# Mutating a minibinder against ribosomal protein bS6

The target is bS6, a protein of the small ribosomal subunit, from an unclassified Candidatus Omnitrophota bacterium. Its binding site spans a β-sheet with hydrophobic and charged side chains, a neighboring loop and an arginine-bearing helix.

Target sequence: MEKYEGMLIVRPRLSEEDREKITKKIEQLITQEGGKVKNFQLWGERKLAQEIKKEKKGLYYLFHFSAEPQTIDKIRKGCRLEENILRLLIVRM

The starting binder, a helical protein of 68 residues: DEDEEYEEIAERLIERYGSDPESRVAILIVILYAAELGSKDEELIAEFVRAYREGDEEALRELFRRLQ

A model of the two together, with the target as the first chain:
Amino acid sequence: MEKYEGMLIVRPRLSEEDREKITKKIEQLITQEGGKVKNFQLWGERKLAQEIKKEKKGLYYLFHFSAEPQTIDKIRKGCRLEENILRLLIVRM
Amino acid sequence: DEDEEYEEIAERLIERYGSDPESRVAILIVILYAAELGSKDEELIAEFVRAYREGDEEALRELFRRLQ
């Protein structure tokens, strides 16, 4: 188990329900592989440096979790299928 | 993978500059901006991180121009 920090950017005009679906999906991807989510914090809406999927702004989340290193690629792949995710960055702590 | 390349840059900058939580977040935000602009100039990214942390708005505007 290693500790990770992730930054997630989603489309800005999602309902709270739709945002929760996204964060829960990521949490499930982590927990399905034996990981644990420590927190998921909404950081705020910010302008993007360049347009992504026709959005000029994004809604930023910061989250922390523990997982086996091989889980990270599975999280990335699952998130690439989600149209409402603009960007995901995961780093080791 | 291009995303993995930026994650590696972020980890190096965090190791060097990210001793506190605010520095780590600043690095992640700046790396995301660099990825959006297609820049892999680590030294320029590090300058951006410093300006972001210090709240130097003039430097930030100049660095955004240079990243474009």
């Amino acid at each position: 188990m290693e500790k990770y920090e992730g930054m997630l950017i989603v489309r800005p005009r999602l309902s709270e329900e739709d945002r929760e679906k996204i964060t829960k999906k990521i949490e499930q991807l982590i927990t399905q592989e034996g990981g644990k989510v420590k927190n998921f914090q909404l950081w705020g809406e910010r302008k993007l440096a360049q347009e992504i999927k026709k959005e000029k702004k994004g809604l930023y989340y910061l989250f922390h979790f523990s997982a086996e290193p091989q889980t990270i690629d599975k999280i990335r792949k699952g998130c690439r299928l989600e149209e409402n995710i603009l960007r995901l960055l995961i780093v080791r702590m | 993978d291009e995303d993995e390349e930026y994650e590696e840059i972020a980890e190096r900058l965090i190791e060097r500059y990210g001793s506190d939580p605010e520095s780590r977040v600043a690095i992640l935000i700046v790396i995301l901006y660099a990825a959006e602009l297609g820049s892999k100039d680590e030294e320029l990214i590090a300058e951006f991180v410093r300006a972001y942390r210090e709240g130097d708005e003039e430097a930030l505007r100049e660095l955004f121009r240079r990243l474009q």

All structures and outcomes here come from computer predictions of the interface, not from measurements. Every mutation is in the binder, and each mutant is made from and compared with the current lead, the best design so far.

## L28M and E36Q

Q: In the binder's second helix, L28 packs on target E5, M7, L89 and V91, while E36 touches target A49 and I52 and hydrogen-bonds to the A49 backbone. What do L28M and E36Q do?

A: Computed binding goes up, and this becomes the current lead. M28 adds target G6 to its contacts; Q36 adds target L48 and a hydrogen bond to the target's Q50 backbone. Glutamine can both donate and accept hydrogen bonds, which may suit this loop, but neither mutation is tested alone.

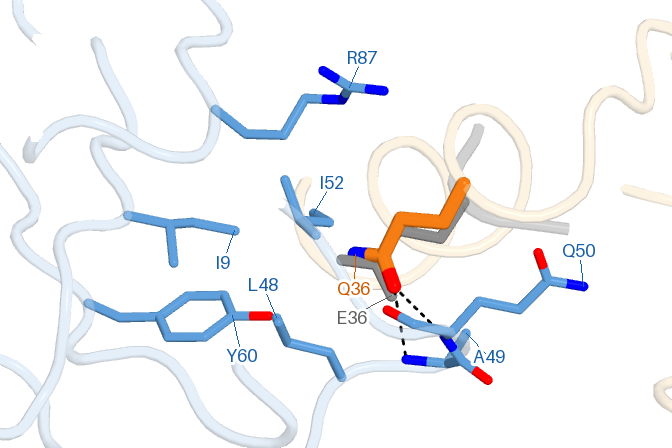
E36Q near target L48, A49, Q50 and I52, with the old side chain gray, the new one orange and target residues blue. The close-ups each come from a single predicted structure, whose polar contacts are dashed; the text goes by what most predictions agree on, which may be fewer bonds.

## E4N and Y6K

Q: In the first helix, E4 grazes target R76 and Y6 grazes target L89. How does E4N with Y6K fare?

A: The modelled interface deteriorates sharply, and no reliable binding pose emerges. Such light contacts hardly explain this, although both mutations shift the charge toward positive near target arginines.

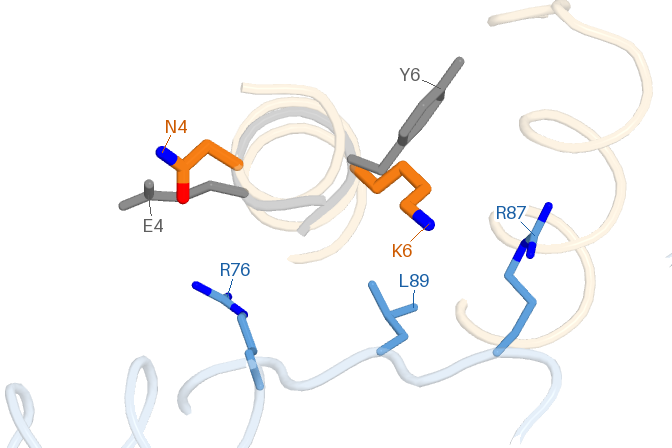
Y6K and E4N with target R76, R87 and L89.

## R50E

Q: Binder R50, in the third helix, has no consistent target contact. What does reversing its charge do?

A: Predicted binding is essentially unchanged, so the current lead stays. E50 also makes no lasting contact, which probably explains the tolerance.

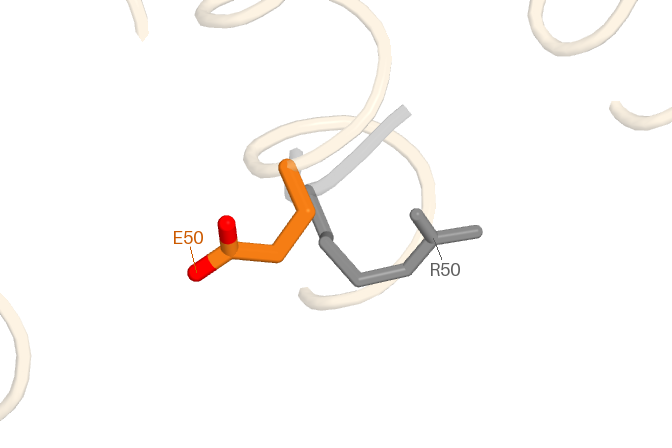
R50E, with no target residue near enough to draw.

## P21L

Q: Binder P21, in the second helix, makes no stable contact with the target. What follows from P21L?

A: The modelled interface improves, and P21L is carried forward. L21 packs on target W43, plausibly covering part of its hydrophobic ring. Binder R24 and I29 gain packing on target E5 and Y60 respectively, while binder M28 leaves target G6.

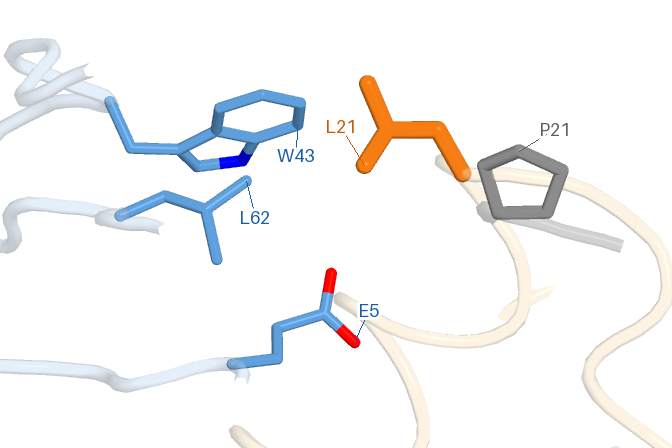
P21L with target E5, W43 and L62.

## E22K and R24A

Q: Nearby, binder E22 has no regular target contact, while R24 packs against target E5 and forms a salt bridge with it. What do E22K and R24A do together?

A: Computed binding drops steeply, and the binder cannot be placed with confidence. Alanine cannot pair with target E5, a likely cause, though E22K may contribute.

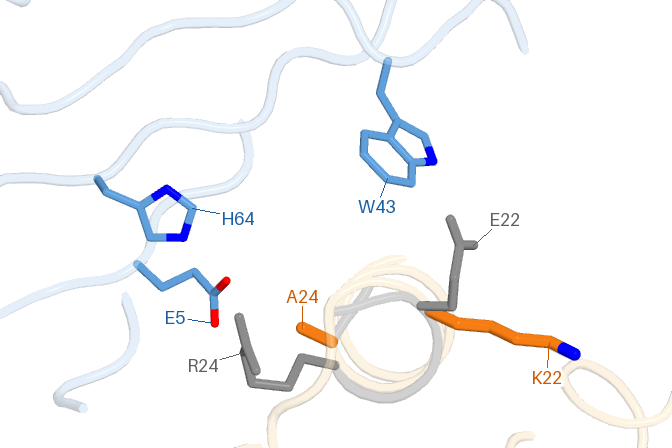
R24A and E22K, laid onto the earlier design's pose, with target E5, W43 and H64.

## E4D and R24Q

Q: In the current lead, E4 forms a salt bridge with target R76 near the like-charged target D73, and R24 pairs with target E5. What about E4D with R24Q?

A: Predicted binding is greatly reduced, with no trustworthy pose. Aspartate has less reach and glutamine has no charge, so either salt bridge, or both, may be compromised.

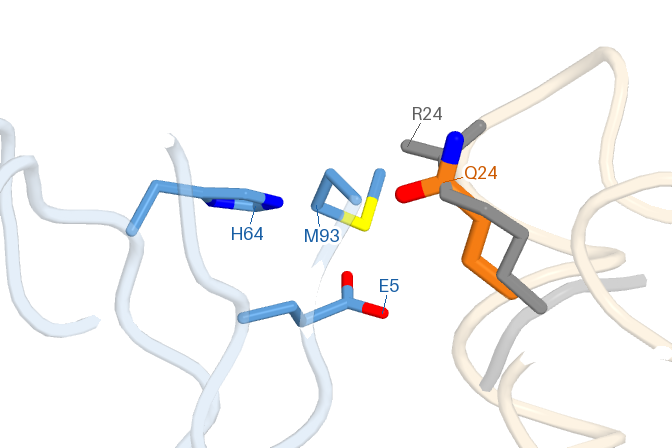
R24Q with target E5, H64 and M93.

## I31V and Y33P

Q: In the second helix, I31 rests on target L89. Y33 packs on target L48 and A49 and hydrogen-bonds to the target's K47 backbone. What results from I31V with Y33P?

A: The modelled interface deteriorates severely, leaving the pose uncertain. Proline is the likelier cause, since it removes the ring and tends to disrupt a helix from within.

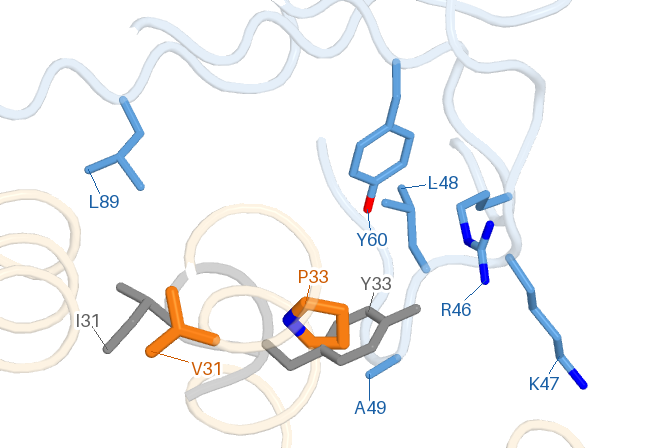
Y33P and I31V with target K47, L48, A49 and L89.

## E4W and A10F

Q: Binder E4 pairs with target R76, and A10, also in the first helix, only brushes target V91. What happens with E4W and A10F?

A: Computed binding goes far down. F10 packs on target V91, but W4 finds no steady partner. Binder D3 switches from target R80 to R76, and binder E7 loses its packing on target L89 and its bond to the target's I90 backbone. The added bulk or lost charge may displace this helix.

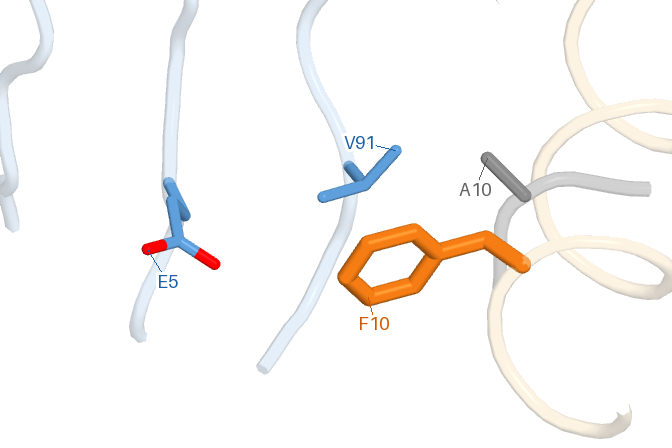
A10F with target E5 and V91.

## I31V

Q: Binder I31 packs on target L89. What does I31V do alone?

A: Predicted binding is improved, making this the current lead. V31 still meets target L89, and binder Q36 picks up packing on target L48. The smaller side chain may let the helix settle closer. This also points to Y33P as the harmful half of the earlier pair.

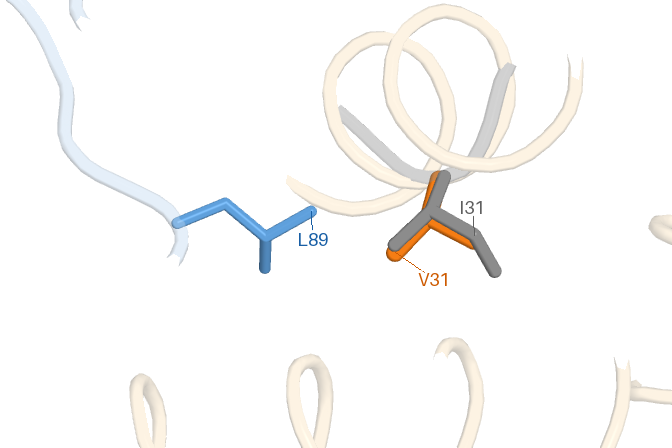
I31V with target L89.

## E8R and F48M

Q: Neither E8 in the first helix nor F48 in the third touches the target consistently. How do E8R and F48M fare?

A: Computed binding goes up, and both mutations are kept. The contacts do not explain why: R8 sits near the like-charged target R76, M48 has no stable target contact, and binder F64 loses its packing on target A49.

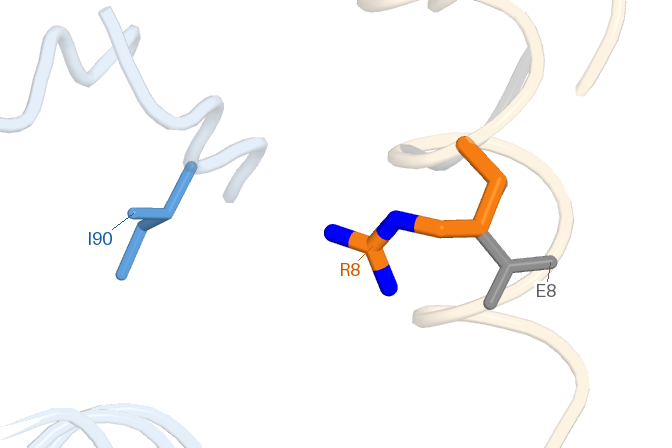
E8R with target I90.

## D3E

Q: Binder D3, in the first helix, forms a salt bridge with target R80. Does lengthening it to glutamate matter?

A: Predicted binding stays about level, and the mutant is not adopted. E3 keeps the bridge, so either acid seems to serve. Binder L21 regains contact with target W43.

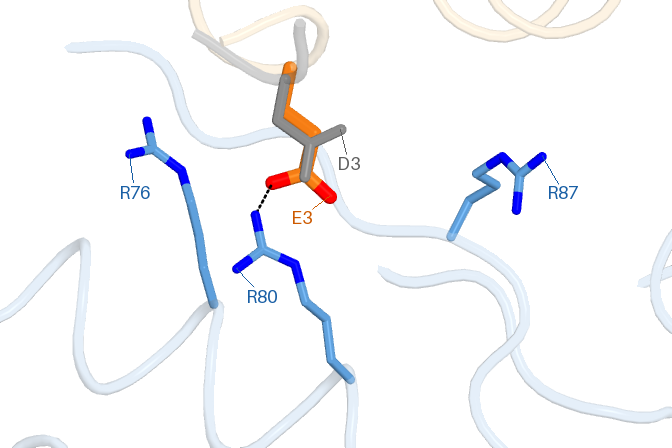
D3E with target R76, R80 and R87.

## E11I

Q: Binder E11, in the first helix, packs on target V91 and hydrogen-bonds to the target's R92 backbone. What does isoleucine do here?

A: Predicted binding is reduced. I11 still packs on target V91, but its side chain cannot hydrogen-bond. Binder E7 also loses its bond to target I90, and binder D1 its bridge to target R80, suggesting that E11 helps position the helix.

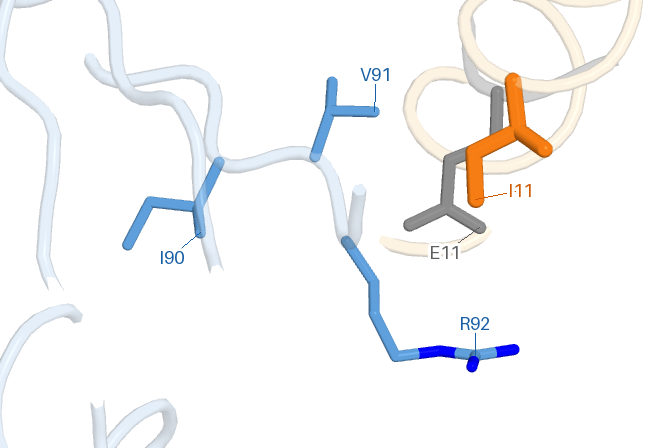
E11I with target I90, V91 and R92.

## D3E and F64E

Q: Binder D3 pairs with target R80, while F64, in the fourth helix, currently has no firm target contact. What comes of D3E with F64E?

A: The modelled interface is about as good as before, and the current lead stands. E3 holds the bridge and E64 has no lasting contact, so the aromatic ring appears dispensable here.

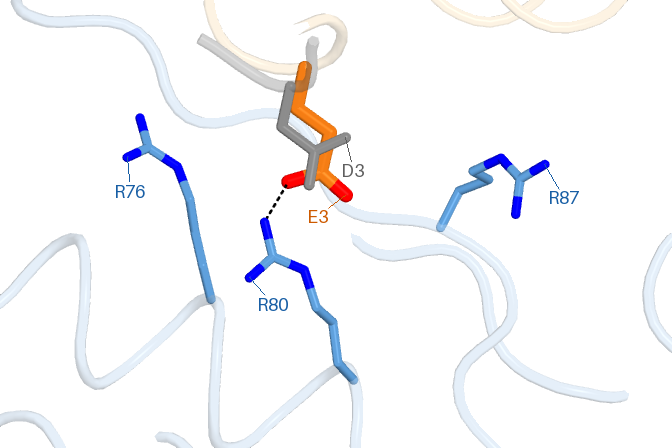
D3E with target R76, R80 and R87.

## Y52K

Q: Binder Y52, in the third helix, hydrogen-bonds to target R46. What is the effect of lysine?

A: Computed binding hardly moves, and Y52 is retained. K52 puts a like charge near target R46, and binder Q36 loses its bond to target Q50. A new salt bridge between binder D3 and target R87 may compensate.

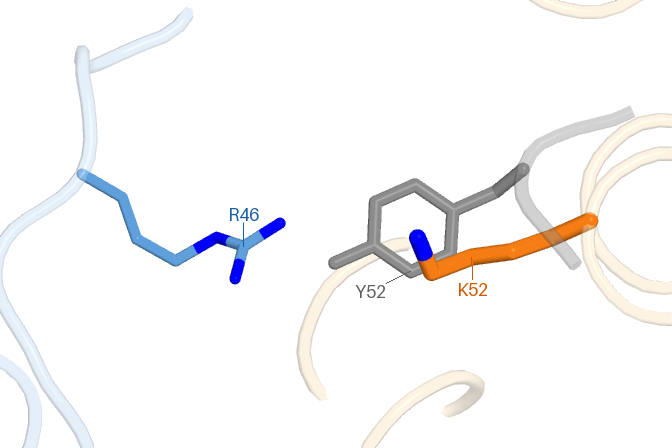
Y52K with target R46.

## D3E and A51L

Q: Binder D3 bridges to target R80, and A51, in the third helix, has no consistent target contact. What does D3E with A51L do?

A: The modelled interface improves, and this mutant becomes the current lead. E3 keeps the bridge and L51 makes no steady contact, but binder R61 now hydrogen-bonds to the backbone of target K47 and L48, despite the lysine's like charge. Since D3E alone is neutral, A51L or the combination may act by adjusting the binder's helices.

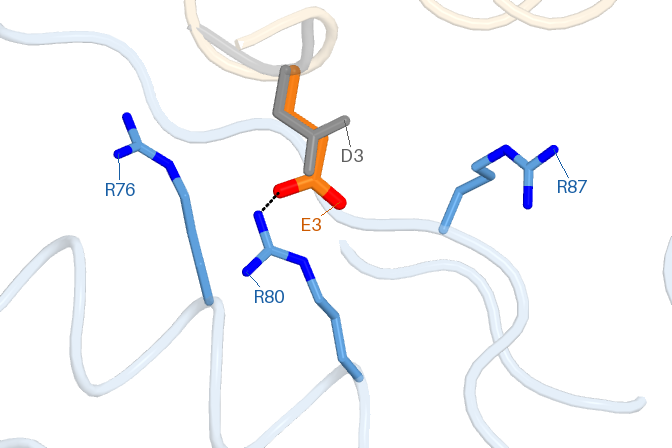
D3E with target R76, R80 and R87.

## D1A and Y52I

Q: At the binder's N-terminus, D1 forms a salt bridge with target R80, while Y52 packs on and hydrogen-bonds to target R46. How do D1A and Y52I fare?

A: Predicted binding falls sharply. A1 loses the bridge, I52 only skims target R46, and binder R61 loses its bonds to the target backbone, although binder Y33 gains one to target K47. The combined losses may be responsible; the earlier tolerance of Y52K cautions against blaming the missing tyrosine alone.

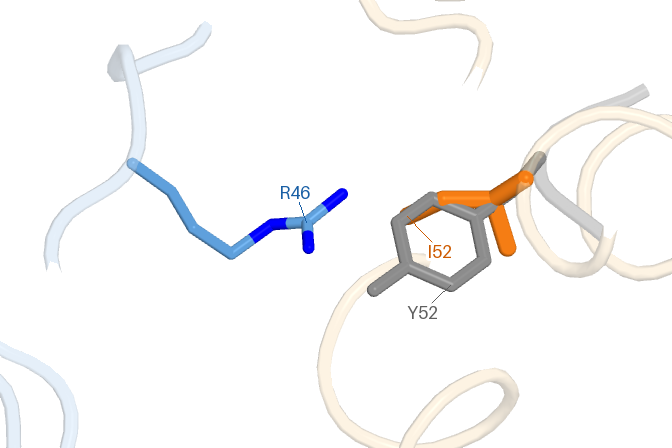
Y52I with target R46.

## What this target wants from a binder

The best design carries D3E, E8R, P21L, L28M, I31V, E36Q, F48M and A51L. Its interface is modelled with confidence, and its predicted binding is far better than the starting binder's.

Final sequence: DEEEEYERIAERLIERYGSDLESRVAIMIVVLYAAQLGSKDEELIAEMVRLYREGDEEALRELFRRLQ

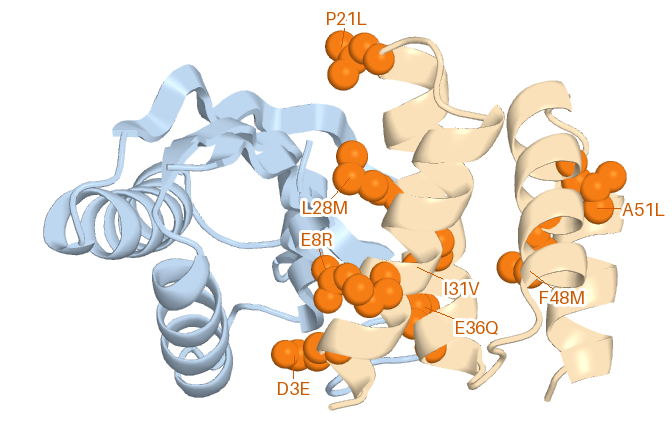
The final complex, with the target pale blue, the binder pale orange and mutated side chains as orange spheres.

The predictions favor a hydrophobic second helix, with binder V25, M28, I29, V31 and L32 covering target M7, I9, W43, Y60, L62 and L89. Valine does better than isoleucine at binder position 31, and leucine better than proline at 21.

Around this core, they favor acids at binder positions 1, 3 and 7 facing target R80 and R76, and binder R24 opposite target E5. Binder E7, E11, Q36 and R61 supply hydrogen bonds to the target backbone, while binder Y33 and Y52 engage target R46.

The models argue against proline at binder position 33 and isoleucine at 11. Replacing binder E4 or R24, or combining D1A with Y52I, also looks risky, though that evidence comes entirely from double mutants.